# Antibody Fv mutations against a Hyphomicrobiales transporter

The target is a Hyphomicrobiales transporter, possibly just one domain of it: MSRYTVQITNGTTTDDEGTIGYDRPLRTFFLQAFPDPETDECALWLGAFLEEYPTLESIIEAARTQGYEVRGLTKEMMLAMLKEAGPPHPPSLGERLGIVR

The starting Fv, numbered sequentially along each chain: VH: DVQLQESGPSLVKPSQTLSLTCSVTGDFDLVTGWSWIRKFPGNRLEYMGYVFLLGTTYYNPSLKSRISITRDTSKNQYYLDLNSVTTEDTATYYCANYFLEYWGQGTLVTVSA VL: DIVLTQSPATLSVTPGNSVSLSCRASQSVGSSLHWYQQKSHESPRLLIKYASNLASGIPSRFRGRGRGTRFRLSINSVETEDFGMYFCQQGYSTNWTFGGGTKLEIK

Every structure and effect reported here comes from computational prediction rather than measurement.

## Round 1: heavy V31I/Y98R

Heavy V31 in CDR-H1 grazes target L73 and M78, and heavy Y98 in CDR-H3 packs against target R64. Versus the starting design, V31I/Y98R is predicted to bind worse and is dropped. No reliable pose emerges, but an arginine beside target R64 could be repelled.

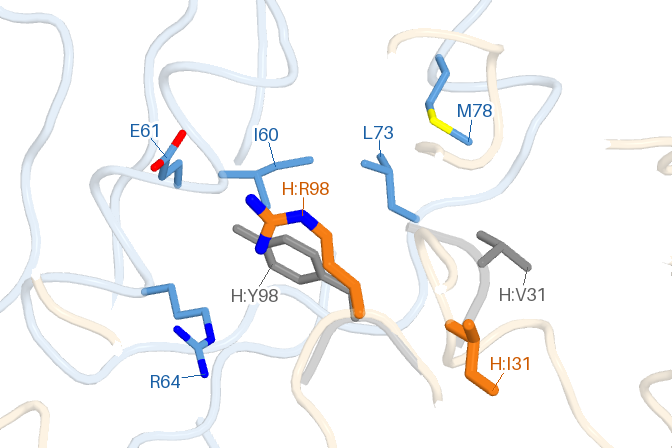
Heavy V31I/Y98R overlaid near target I60, R64 and M78, with old side chains gray, new ones orange and target residues blue. In every panel, a dashed line is a polar contact in that particular model; the text counts only contacts that most of the models share.

## Round 2: heavy Y98D, light H34E

Heavy Y98 rests on target R64, while light H34 in CDR-L1 has no steady contact. In the model, the pair makes the binder less sticky, so the starting design stays. The pose is uncertain; acidic side chains may be no substitute for a ring against R64.

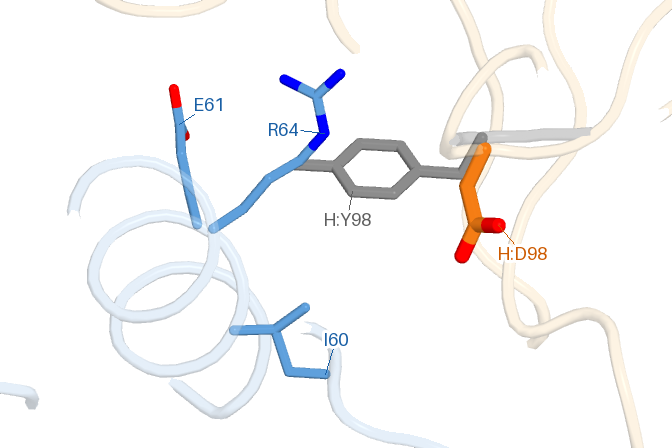
Heavy Y98D overlaid near target I60, E61 and R64.

## Round 3: heavy L30T/E101D

Heavy L30 packs on target R71. Heavy E101 forms a salt bridge with that arginine but lies near target E69, a like charge. The variant is predicted to bind more avidly and becomes the best design so far.

Heavy T30 now touches target G72, and heavy T32 reaches target I60. The shorter heavy D101 keeps the bridge without approaching E69, which plausibly eases repulsion, though either mutation could be responsible.

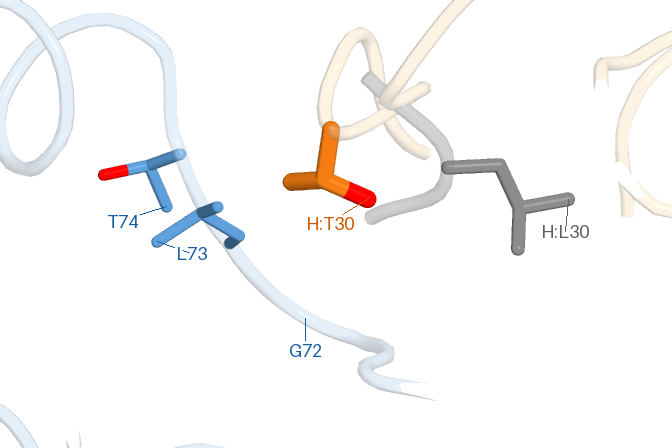
Heavy L30T overlaid near target G72, L73 and T74.

## Round 4: light Y50Q/N53T

In CDR-L2, light Y50 packs on target G67 and E69 and hydrogen-bonds to E69. Light N53 bonds to the target N10 backbone and touches G11 and T12. With Y50Q/N53T, the binder is expected to hold the target less firmly, and the pair is discarded.

Light Q50 bonds to the target R64 backbone but leaves E69, while light T53 retains only G11. Heavy D101 also ends up near E69. Thinner coverage of these target loops may explain the loss.

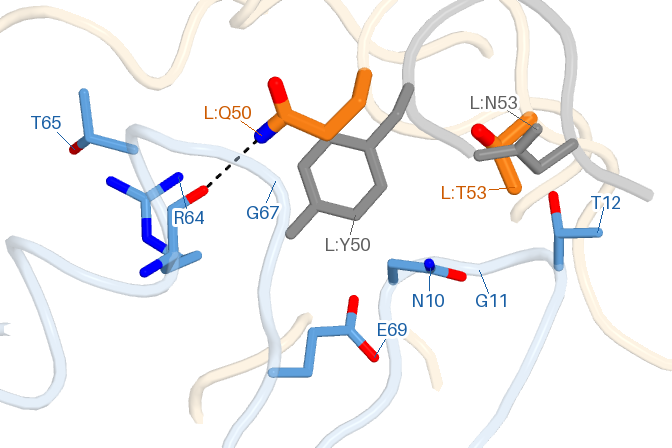
Light Y50Q/N53T with target N10, G11, G67 and E69.

## Round 5: heavy T56P/Y98D/D101P

Heavy T56 hydrogen-bonds to target E57, heavy Y98 to target R64, and heavy D101 pairs with target R71. The predicted call is far worse, and nothing is kept. No dependable pose results, perhaps because these side-chain bonds go together and prolines constrain the loops.

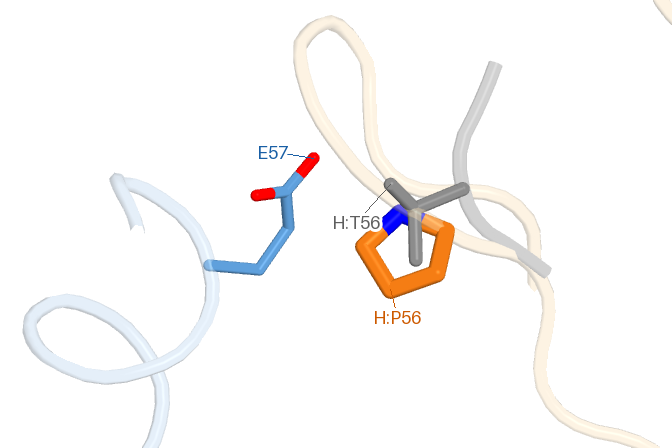
Heavy T56P overlaid near target E57.

## Round 6: heavy F52A, light Y50L

Heavy F52 in CDR-H2 lies against target E57, and light Y50 against target G67 and E69. Versus the best design so far, the variant is predicted to bind far worse and is dropped. The model cannot place it confidently; both flat aromatic surfaces are gone, and either might matter.

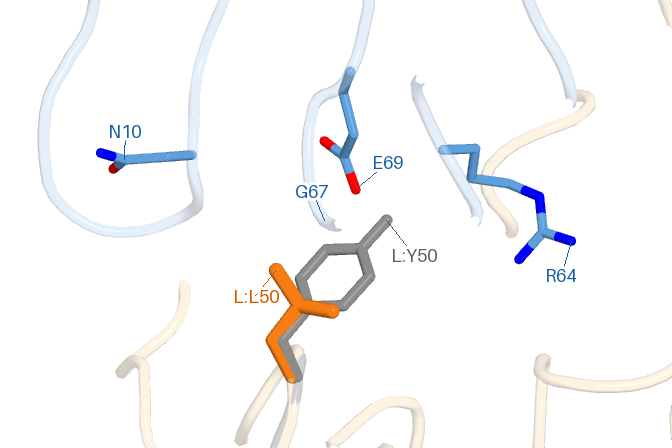
Light Y50L overlaid near target G67 and E69.

## Round 7: heavy F28T/F99Y

Heavy F28 has no steady contact, while heavy F99 packs on target R64, E69 and R71. F28T/F99Y renders the modelled binder stickier and is carried forward.

Heavy Y99 keeps that packing and hydrogen-bonds to the target V70 backbone, plausibly using its hydroxyl to satisfy an exposed strand edge. Heavy T28 only brushes target K75, but heavy D29 gains a backbone-to-backbone bond there, so CDR-H1 may contribute too. Heavy T32 trades target I60 for L73, and heavy L54 leaves target L79.

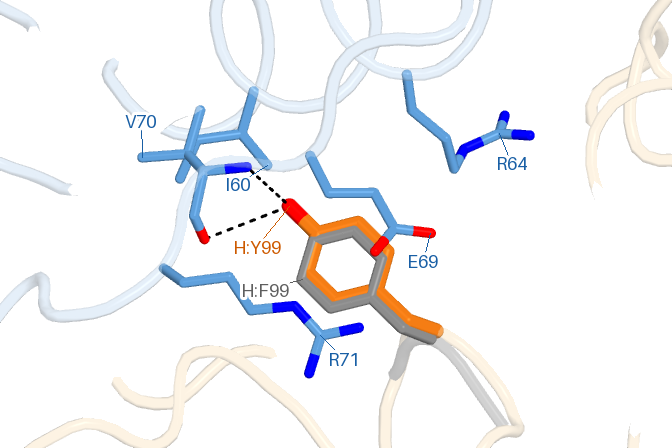
Heavy F99Y with target R64, E69, V70 and R71.

## Round 8: heavy Y58R/Y98F

Heavy Y58 makes no lasting contact, and heavy Y98 both packs on and hydrogen-bonds to target R64. The variant is predicted to bind less avidly than the best design so far and is set aside.

Heavy R58 gains a salt bridge with target E61, and heavy F98 and F52 reach target I60. Those additions may not repay losing the tyrosine's hydrogen bond.

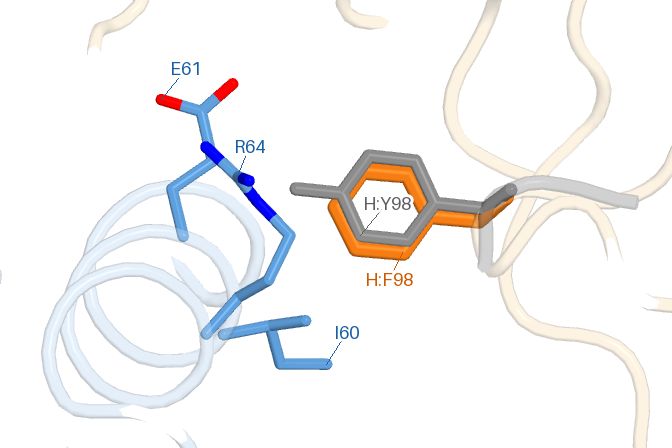
Heavy Y98F with target I60, E61 and R64.

## Round 9: heavy T32V, light G91S/W96L

Heavy T32 touches target L73 and M78. In CDR-L3, the light G91 backbone bonds to target R64, and light W96 packs on it. With these mutations, the binder is predicted to hold the target far more firmly, and all are kept.

Heavy V32, F52 and Y98 now pack on target I60, and Y98 gains a hydrogen bond to target E61. Light L96 stays on R64, while light S91 barely meets it. Valine likely suits the nonpolar patch, and the smaller leucine may let the helix settle closer, but their shares are unknown.

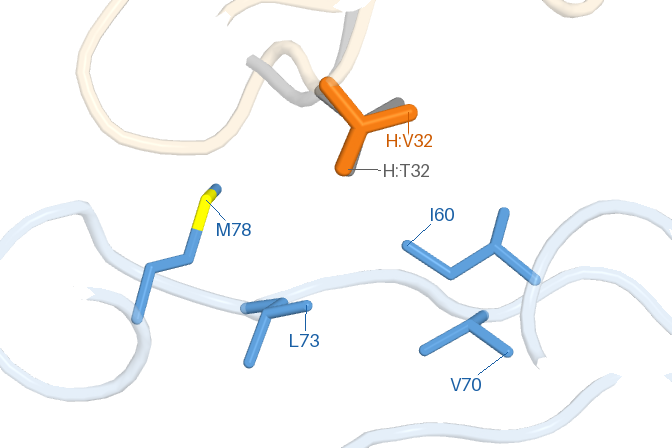
Heavy T32V with target I60, L73 and M78.

## Round 10: heavy T28S/T30Y/V32T

Heavy T28 skims target K75, heavy T30 packs along target G72, L73 and T74, and heavy V32 meets target I60. The computed call is worse, so the best design so far stands.

Heavy S28 loses touch, heavy Y30 misses L73, and light Y50 leaves target N10. Heavy T32 still reaches I60, but its hydroxyl may suit that greasy site less well, consistent with round 9.

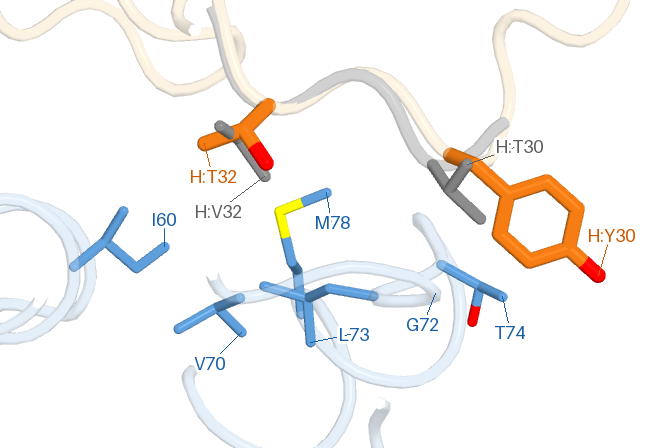
Heavy T30Y/V32T with target I60, G72, L73 and T74.

## Round 11: heavy D29R/Y99L/D101N

Heavy D29 contacts target T74 and K75, heavy Y99 spans target R64 and the E69–R71 strand, and heavy D101 bridges to R71. Versus the best design so far, the variant is expected to bind far worse and is dropped. No trustworthy pose appears. Removing the ring and the acids facing basic target residues is a plausible cause.

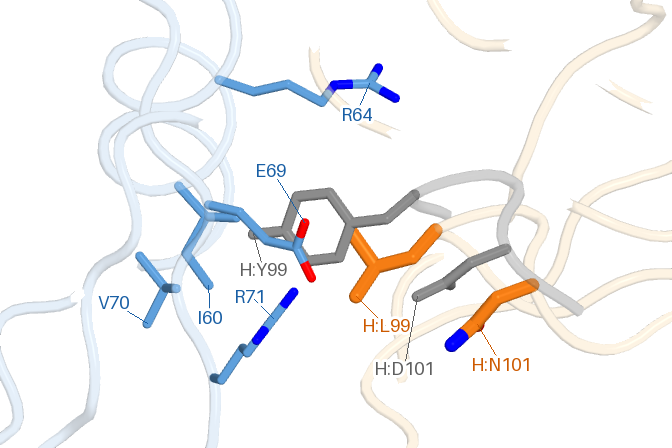
Heavy Y99L/D101N with target R64, E69, V70 and R71.

## Round 12: heavy Y50K/F52K, light S93T

Heavy Y50 grazes target E61 and R64, heavy F52 packs on target E57 and I60, and light S93 brushes target T65. The mutations make the modelled binder less sticky and are not kept.

The pose changes. Heavy K52 forms a salt bridge with E57 but leaves I60, while heavy K50 and light T93 have no steady contact. Charge pairing apparently does not replace aromatic packing here.

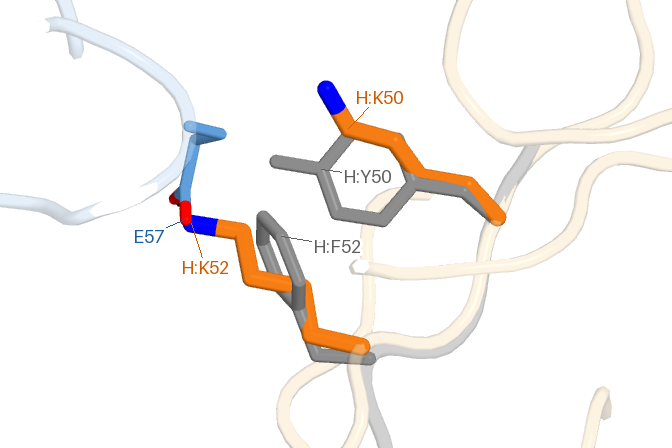
Heavy Y50K/F52K overlaid near target E57.

## Round 13: heavy T56G, light Y50F/Y92A

Heavy T56 hydrogen-bonds to target E57. Light Y50 covers target N10, G11, G67 and E69, bonding to E69, and light Y92 skims target T65. The variant is predicted to bind more avidly and becomes the best design so far.

Heavy G56 bonds to E57 through its backbone, which the proline of round 5 could not do. Light F50 retains the packing without the hydrogen bond, suggesting that the ring matters most, and light A92 stays peripheral. Heavy V32 gains target M78 and light S91 packs on target R64, while heavy L54 leaves E57. No single mutation can be credited.

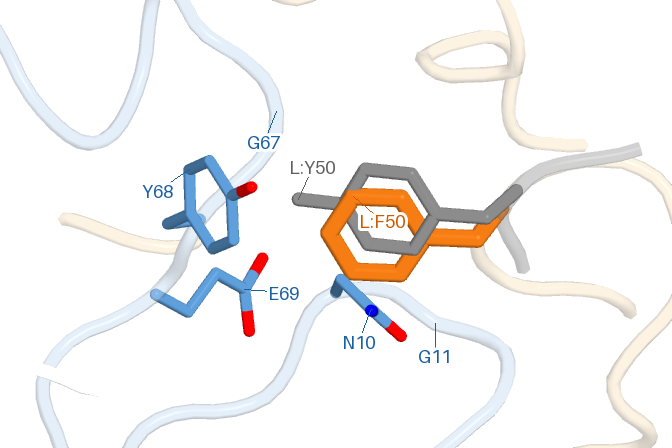
Light Y50F with target N10, G11, G67 and E69.

## Round 14: heavy F52Q/Y99W, light L96P

Heavy F52 sits on target E57 and I60, heavy Y99 is anchored to the target V70 backbone, and light L96 packs on target R64. With these mutations, the predicted hold is far weaker, and none is kept.

In an altered pose, heavy W99 abandons the strand for target I60, E61 and R64, perhaps being too bulky for the tyrosine's site. Heavy Q52 bonds to E57 but loses I60, and light P96 disengages.

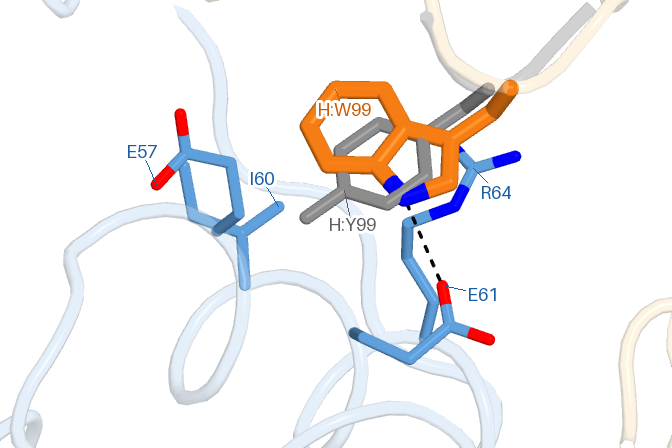
Heavy Y99W overlaid near target I60, E61 and R64.

## Round 15: heavy Y98F/Y99K, light A92G

Heavy Y98 hydrogen-bonds to target E61 and R64, heavy Y99 covers R64 and the target strand, and light A92 grazes target T65. The predicted call is far worse, and the variant is dropped.

Heavy F98 loses its side-chain hydrogen bonds. Heavy K99 still bonds to target V70 but packs only on E69, so that bond alone seems insufficient. The heavy D101 salt bridge disappears, and heavy V32 leaves target I60 and L73. Light G92 remains marginal.

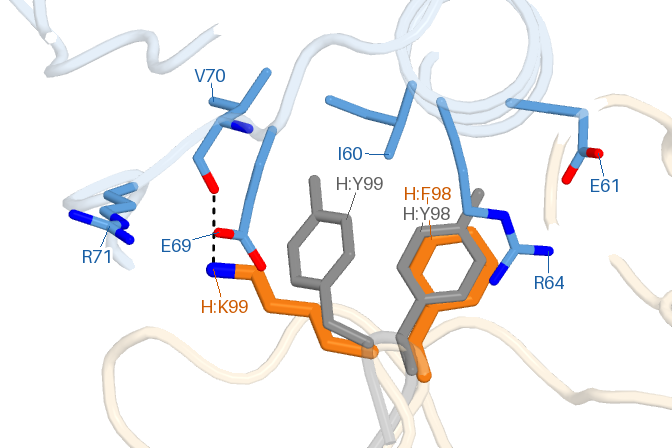
Heavy Y98F/Y99K with target E61, R64, V70 and R71.

## Round 16: heavy F52Y/Y98E, light L96F

Heavy F52 packs on target E57 and I60, heavy Y98 engages target I60, E61 and R64, and light L96 touches R64. Versus the best design so far, the variant is predicted to bind far worse and is discarded.

Heavy Y52 and light F96 preserve their packing, but heavy E98 makes no steady contact and light S91 leaves R64. The glutamate is the likeliest cause, lacking a ring and possibly repelled by E61.

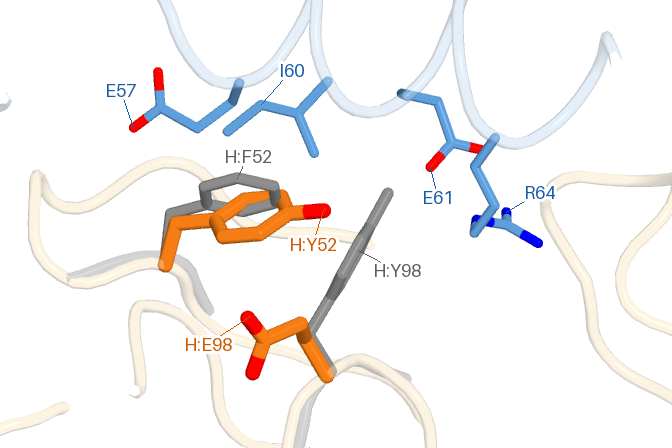
Heavy F52Y/Y98E with target E57, I60, E61 and R64.

## Round 17: heavy V31I, light A92G

Heavy V31 only brushes target M78, as light A92 does target T65. The pair leaves the modelled binder about as sticky as before and is not adopted. Both contacts remain faint. This apparent tolerance suggests that the accompanying CDR-H3 mutations drove the losses in rounds 1 and 15.

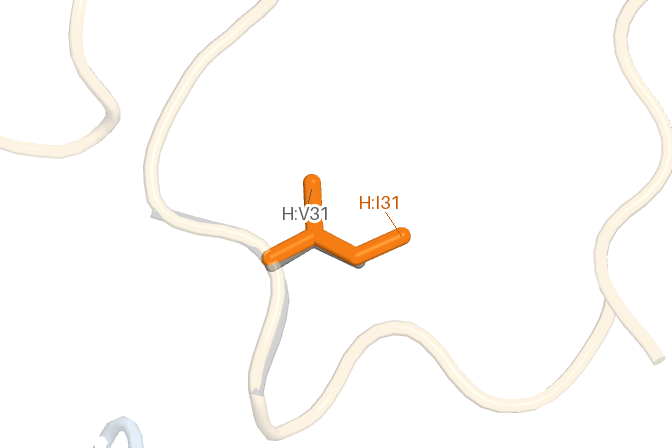
Heavy V31I, with no target residue near enough to draw.

## What the predictions favor

The best design overall comes from round 13 and carries heavy F28T/L30T/T32V/T56G/F99Y/E101D and light Y50F/G91S/Y92A/W96L. It has a confidently modelled interface and is predicted to bind far better than the start.

Its sequence: VH: DVQLQESGPSLVKPSQTLSLTCSVTGDTDTVVGWSWIRKFPGNRLEYMGYVFLLGGTYYNPSLKSRISITRDTSKNQYYLDLNSVTTEDTATYYCANYYLDYWGQGTLVTVSA VL: DIVLTQSPATLSVTPGNSVSLSCRASQSVGSSLHWYQQKSHESPRLLIKFASNLASGIPSRFRGRGRGTRFRLSINSVETEDFGMYFCQQSASTNLTFGGGTKLEIK

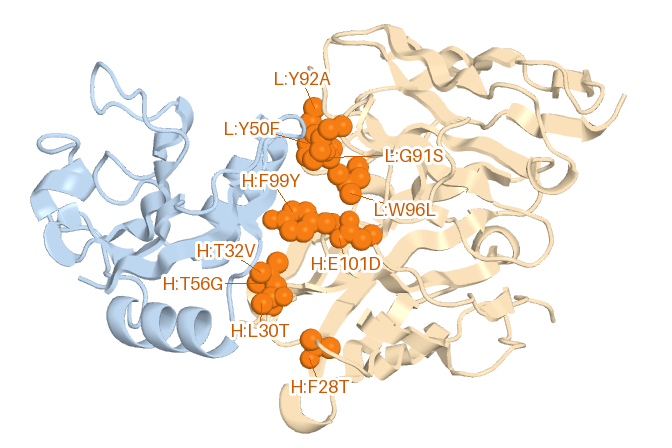
The whole final complex, with the target pale blue, the binder pale orange and side chains that differ from the start as orange spheres.

The predictions favor tyrosines at the center: heavy Y98 packs on the target helix and bonds to E61 and R64, while heavy Y99 links R64 to the V70 strand. Target I60, L73 and M78 suit nonpolar partners, supplied by heavy V32, F52 and L53. A short acid at heavy 101 reaches target R71 while clearing E69, which pairs with light K49.

Around that core, the models favor an aromatic ring at light 50, leucine at light 96 beside target R64, and small residues at heavy 30 and 56. Heavy 31 and light 92 appear tolerant.

Since mutations came in groups, these preferences are inferences. The predictions argue against replacing either central tyrosine, removing the rings at heavy 52 or light 50, neutralizing heavy 101, or giving up aromatic packing for a new salt bridge.